An arginine on a loop of the target offered a binder several things at once: a positive charge, hydrogen-bonding groups and a long side chain to lean against. The target was a RING-type domain-containing protein from the tick Haemaphysalis longicornis, or possibly one domain of it. All structures and effects on binding described here came from computed models of the complex, and none was measured.

Target sequence: MASAGTQYTVFGFDSRIDWKPTVFVDGLPRNRVCSACSMVSSAIALLPCNHLLCNKCYESRGDGECSRCPLDQDIWKPEDVAWSTFTKDNLLGRKVSGMCSALSPRENLMRCN

Starting minibinder, 75 residues: NKKHRRMMLRLVKRQLRREGVSSKDSRILIRKMRKIIREEVAGVPKKDKKKLSKASRKVKQKNTILQMELWEKNN

Predicted complex (target, then binder):
Amino acid sequence: MASAGTQYTVFGFDSRIDWKPTVFVDGLPRNRVCSACSMVSSAIALLPCNHLLCNKCYESRGDGECSRCPLDQDIWKPEDVAWSTFTKDNLLGRKVSGMCSALSPRENLMRCN
Amino acid sequence: NKKHRRMMLRLVKRQLRREGVSSKDSRILIRKMRKIIREEVAGVPKKDKKKLSKASRKVKQKNTILQMELWEKNN
Repeated sequence: MASAGTQYTVFGFDSRIDWKPTVFVDGLPRNRVCSACSMVSSAIALLPCNHLLCNKCYESRGDGECSRCPLDQDIWKPEDVAWSTFTKDNLLGRKVSGMCSALSPRENLMRCN
Repeated sequence: NKKHRRMMLRLVKRQLRREGVSSKDSRILIRKMRKIIREEVAGVPKKDKKKLSKASRKVKQKNTILQMELWEKNN
């Protein structure tokens, strides 16, 4: 059944789970999902326009003094970006599709997908 | 200044409601945001819409960061 959870591709956490589409039963916080590519990275940039960029999309901004939000063209400076980290430990505590009840959430995440 | 603080607080509460933040977490975030709001609206003239808009953007940004930090701490 395709309706059990939300699928995300994550990166910057662990080679065993990075880049592998994973269904999270309860989803992930919306404020961890990149507004541009819909992936979830360990490091996320919160722009002054309140859009979110994963560090991969952020690095694609260019080297200028000012950058433009790819979603709404808002102009901002790197100094005005707020960074947040989604830790590997918190990610590994998330419930994923196909969980074995004998395994912890982190064990299931490491074996699934 | 009081009007500005009340306006910003309404924006924070609206943001928290839109994001589905629990009542318990909302109380914590609002308490922390009251200090931030006071700082961000300090010195903003009554009629300066540009500075007020800039302050509101920073208030929303900091509210989002605090939500992220609280979630990380609780999980």

That arginine was R32, and the binder met it through M68 and E72 on its third helix. Earlier in the same helix, R57, Q61, T64 and I65 faced the region around target L46 and P48, while near its end W71 rested against target P29, F86, N90 and R94. From the first helix, E19 reached target R30. Each mutant was compared with the baseline, the best design up to that point.

## Q61→E

Binder Q61 hydrogen-bonded to the backbone of target L46 and D80 and lay against L46 and A82. Changing it to glutamate was predicted to impair binding. E61 only grazed target L46, P48, N50 and D80, and contacts shifted elsewhere. Glutamate has nearly the shape of glutamine but cannot donate hydrogen bonds, which probably cost it the hold on the backbone.

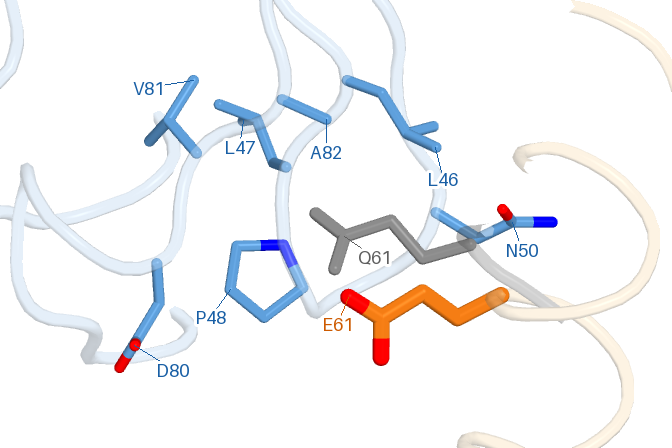
Q61→E near target L46, D80 and A82, with the old side chain in gray, the new one in orange and target residues in blue. Only one of the repeated predictions is pictured each time, with dashes for its possible hydrogen bonds; the discussion ignores those that don't recur across predictions.

## E72→Y

Tyrosine replaced binder E72, which had formed a salt bridge with target R32 and hydrogen bonds with T87 and N90. The mutant came out far behind in the prediction. The ring settled against target F86 and N90 and bonding to T87 survived, but the salt bridge vanished and binder W71 lost touch with F86. Both the missing charge and crowding of the tryptophan may have contributed.

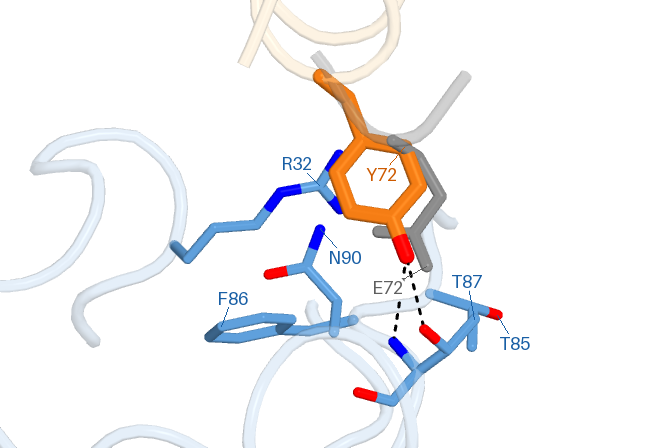
E72→Y beside target R32, F86, T87 and N90.

## R57→K

Binder R57 lay against target P48, hydrogen-bonded to its backbone and paired with D74. With lysine in its place, the design fell behind in the prediction. K57 kept the salt bridge but gave up P48, and binder E72 lost its hydrogen bonding to target N90. Positive charge alone was apparently not enough here.

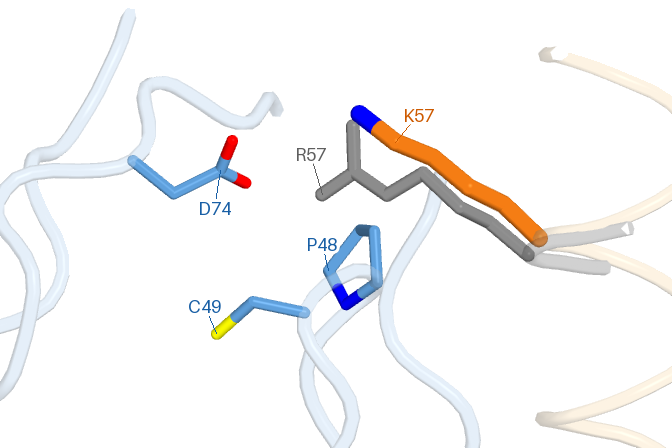
R57→K with target P48, C49 and D74.

## Q61→V

This mutation put a short, branched valine where binder Q61 had reached the backbone of target L46 and D80. It was predicted to impair binding severely. The binder could no longer be placed reliably, so no new contacts could be read. Valine's lack of reach and of a polar tip was a plausible cause.

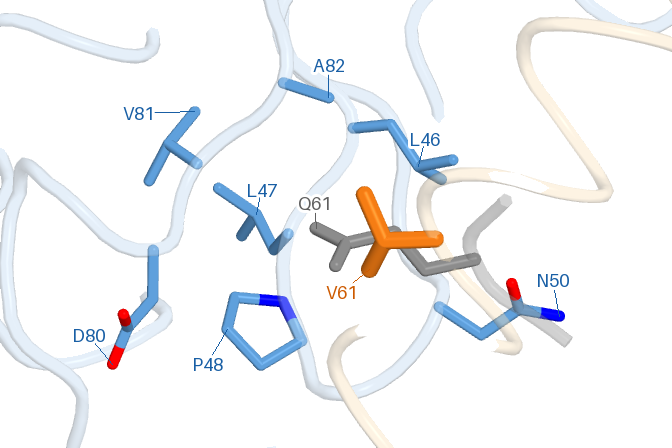
Q61→V with target L46, P48, D80 and A82.

## E19→S

On the binder's first helix, E19 held target R30 through a salt bridge and a backbone hydrogen bond. The serine mutant came out behind in the prediction. S19 made no lasting contact, and binder M68 and W71 each lost some of theirs. The link to R30 may have helped steady the starting design's orientation.

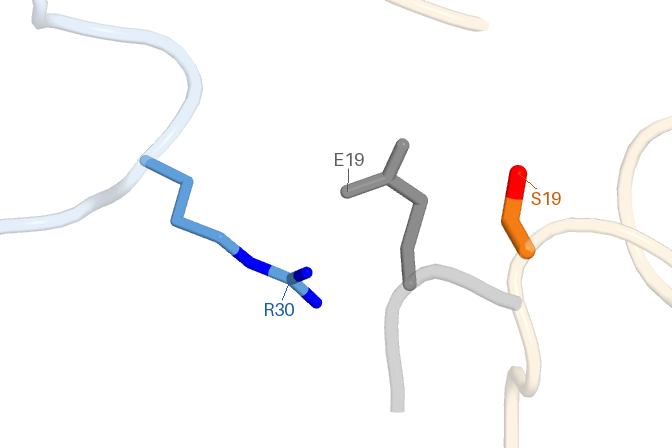
E19→S opposite target R30.

## Q61→R

Arginine, a longer and charged hydrogen-bond donor, took the place of binder Q61 against target L46, D80 and A82. The prediction put this mutant far behind, with no dependable arrangement of the complex. Donor groups seemed insufficient without the size and geometry of glutamine.

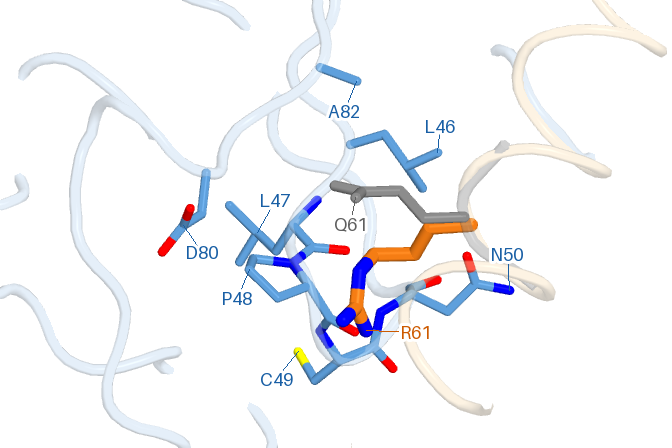
Q61→R laid onto the earlier design's pose, near target L46, N50, D80 and A82.

## M68→Q

Binder M68 rested against target N31, R32 and S84 and made a backbone hydrogen bond to R32. Substituting glutamine was predicted to improve binding, and the mutant became the baseline. Q68 kept the contacts with N31 and R32 and added hydrogen bonds to the N31 backbone and to S84. An amide of similar length probably suited this polar patch better than methionine did, outweighing lost contacts from binder Q61 to target A82 and from binder E72 to target N90.

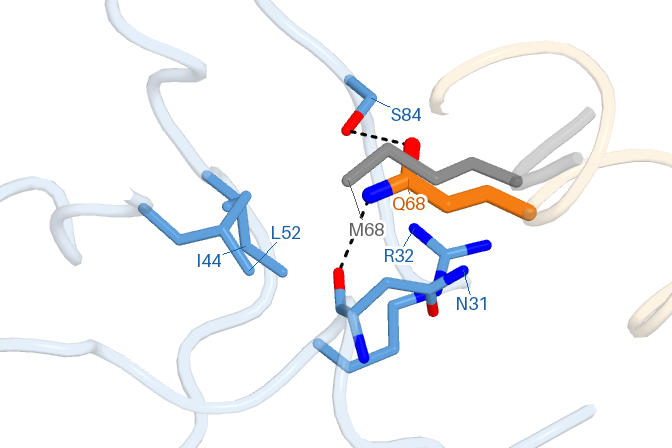
M68→Q among target N31, R32 and S84.

## R57→V

In the new baseline, binder R57 still touched target P48 and formed a salt bridge with D74. Its replacement by valine came out ahead in the prediction and was carried forward alongside Q68. V57 sat against P48 without any salt bridge. Binder Q61 regained target A82, although hydrogen bonds from binder T64 to target N50 and from the Q68 backbone to target R32 lapsed. Since lysine had kept only the salt bridge and valine only the proline contact, nonpolar packing on P48 appeared to be the more useful interaction.

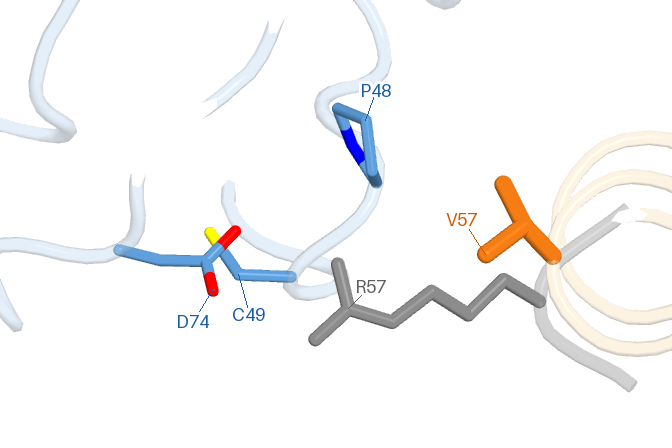
R57→V next to target P48, C49 and D74.

## Q61→W

Tryptophan was introduced at binder Q61, which remained bonded to the backbone of target L46 and D80. Binding was predicted to be greatly impaired, and the model found no convincing placement for the binder. The indole was probably too bulky for a site that accommodated a slender amide.

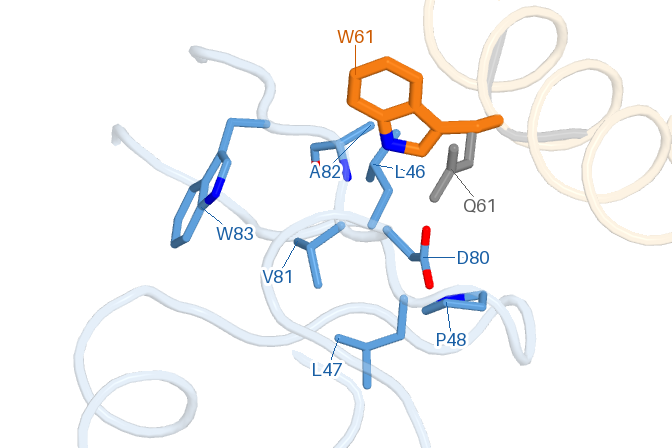
Q61→W superimposed on the earlier design's pose, with target L46, D80, A82 and W83.

## Q68→M

Methionine returned to binder position 68, now with V57 present, in place of the glutamine that bonded to target N31 and S84. This reversion came out far behind in the prediction. M68 still touched N31 and R32 but made no hydrogen bonds, while binder T64 recovered its bond to target N50. The result strengthened the inference that the amide's polar contacts mattered.

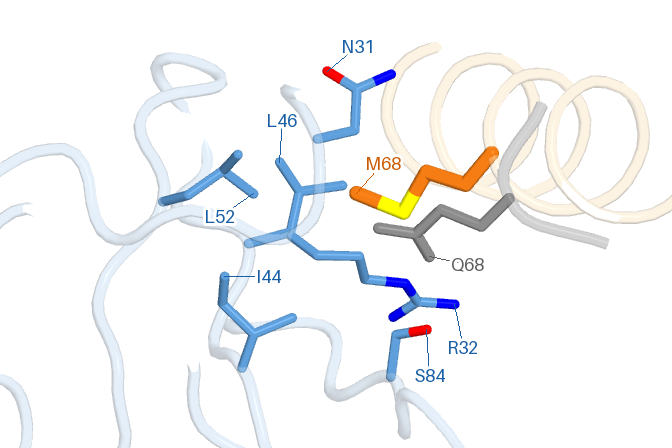
Q68→M with target N31, R32 and S84.

## V41→T

V41, on the binder's second helix, had no persistent contact with the target. A threonine there came out about level in the prediction, and the baseline was retained. T41 also stayed clear of the target, which likely explained the indifference.

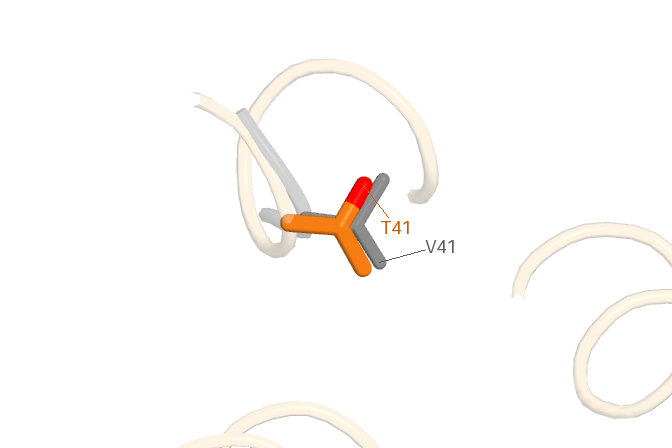
V41→T, with no target residue near enough to be drawn.

## I65→F

Binder I65, which leaned on target L46, was enlarged to phenylalanine. The mutation was predicted to impair binding substantially. F65 touched more of the target, adding A82 and S84, but binder W71 lost its contact with target F86. The ring may have nudged the helix out of its preferred seating.

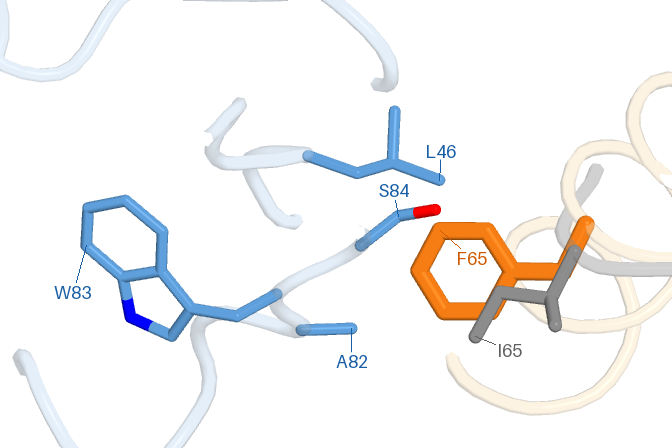
I65→F facing target L46, A82, W83 and S84.

## K60→L

Binder K60, on the third helix, only brushed target N50. Exchanging it for leucine left the design far behind in the prediction, without a trustworthy model of the complex. The lysine's slight contact did not explain so large an effect.

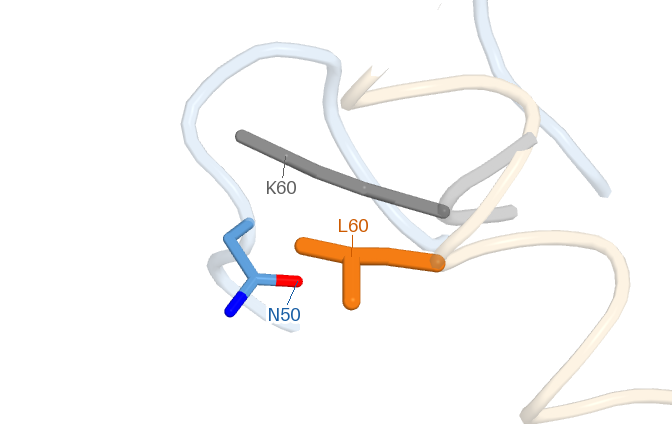
K60→L near target N50.

## G43→D

Aspartate replaced G43, a binder loop residue with no stable target contact. Predicted binding was essentially unchanged, and the mutation was not kept. D43 likewise found no partner, so its charge was presumably too remote to matter.

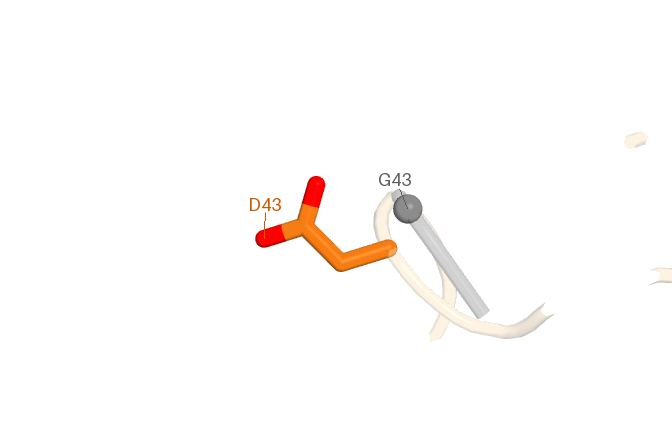
G43→D, with no target residue within drawing distance.

## E72→Q

In the baseline, binder E72 paired with target R32 and lay against N90. Its neutral counterpart, glutamine, was predicted to impair binding. Q72 formed hydrogen bonds with target T85, T87 and N90 but had no salt bridge. As with tyrosine, other contacts seemed unable to make up for the charge opposite R32.

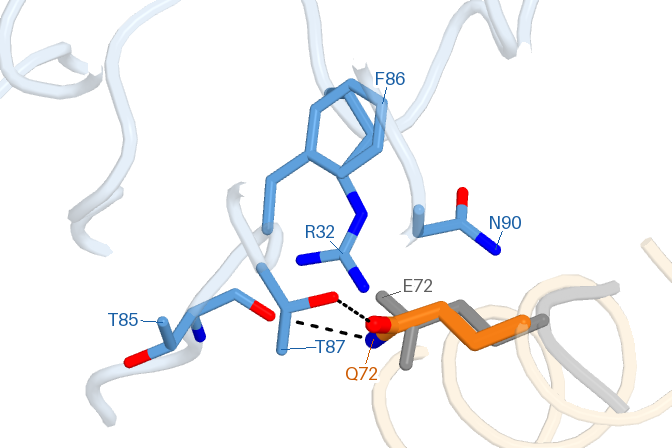
E72→Q beside target R32, T85, T87 and N90.

## Q68→Y

Binder Q68, hydrogen-bonded to target N31 and S84 and resting on R32, was changed to tyrosine. The mutant came out far behind in the prediction, and its position on the target was uncertain. A rigid ring probably could neither fit the space nor put its hydroxyl where the amide had been.

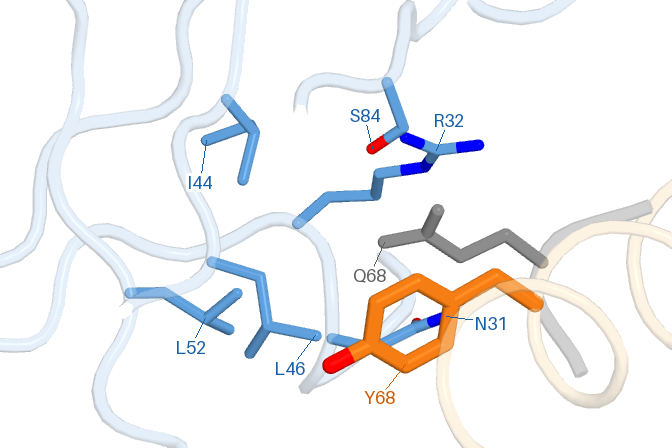
Q68→Y among target N31, R32, L46 and S84.

## The resulting design and the target's preferences

The best design carried R57→V + M68→Q. It came out far ahead of the start in the prediction, with a confidently modelled interface.

Final sequence: NKKHRRMMLRLVKRQLRREGVSSKDSRILIRKMRKIIREEVAGVPKKDKKKLSKASVKVKQKNTILQQELWEKNN

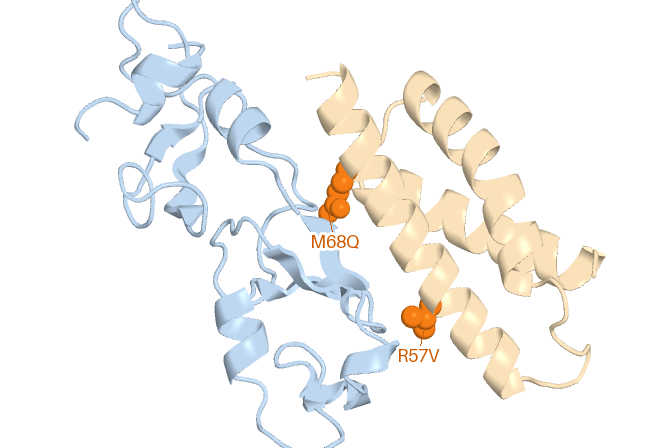
The whole final complex, with the target in pale blue, the binder in pale orange and the side chains changed by R57→V + M68→Q as orange spheres.

The predictions favored a helix whose side chains matched the target closely in both size and chemistry. Glutamine was preferred at binder position 61, where it bonded to the backbone of target L46 and D80, and at 68, where it linked target N31 and S84. Position 72 did best with a negative charge opposite target R32. Compact nonpolar residues suited the hydrophobic spots, with valine at 57 on target P48 and isoleucine at 65 on target L46. Binder T64 on target L46, W71 against target P29, F86 and R94, and the N75 backbone bonded to target R94 completed the interface, though none of these was varied.

The predictions disfavored aromatic replacements at binder positions 61, 65, 68 and 72, every tested substitute for Q61, methionine at 68, lysine at 57 and loss of the charge at 72. They also supported keeping K60 and E19, although neither was among the final design's steady contacts. Mutations away from the interface, at 41 and 43, made little difference. At the interface, the favored side chain was one that fitted its partner without crowding, even when a larger one touched more of the target.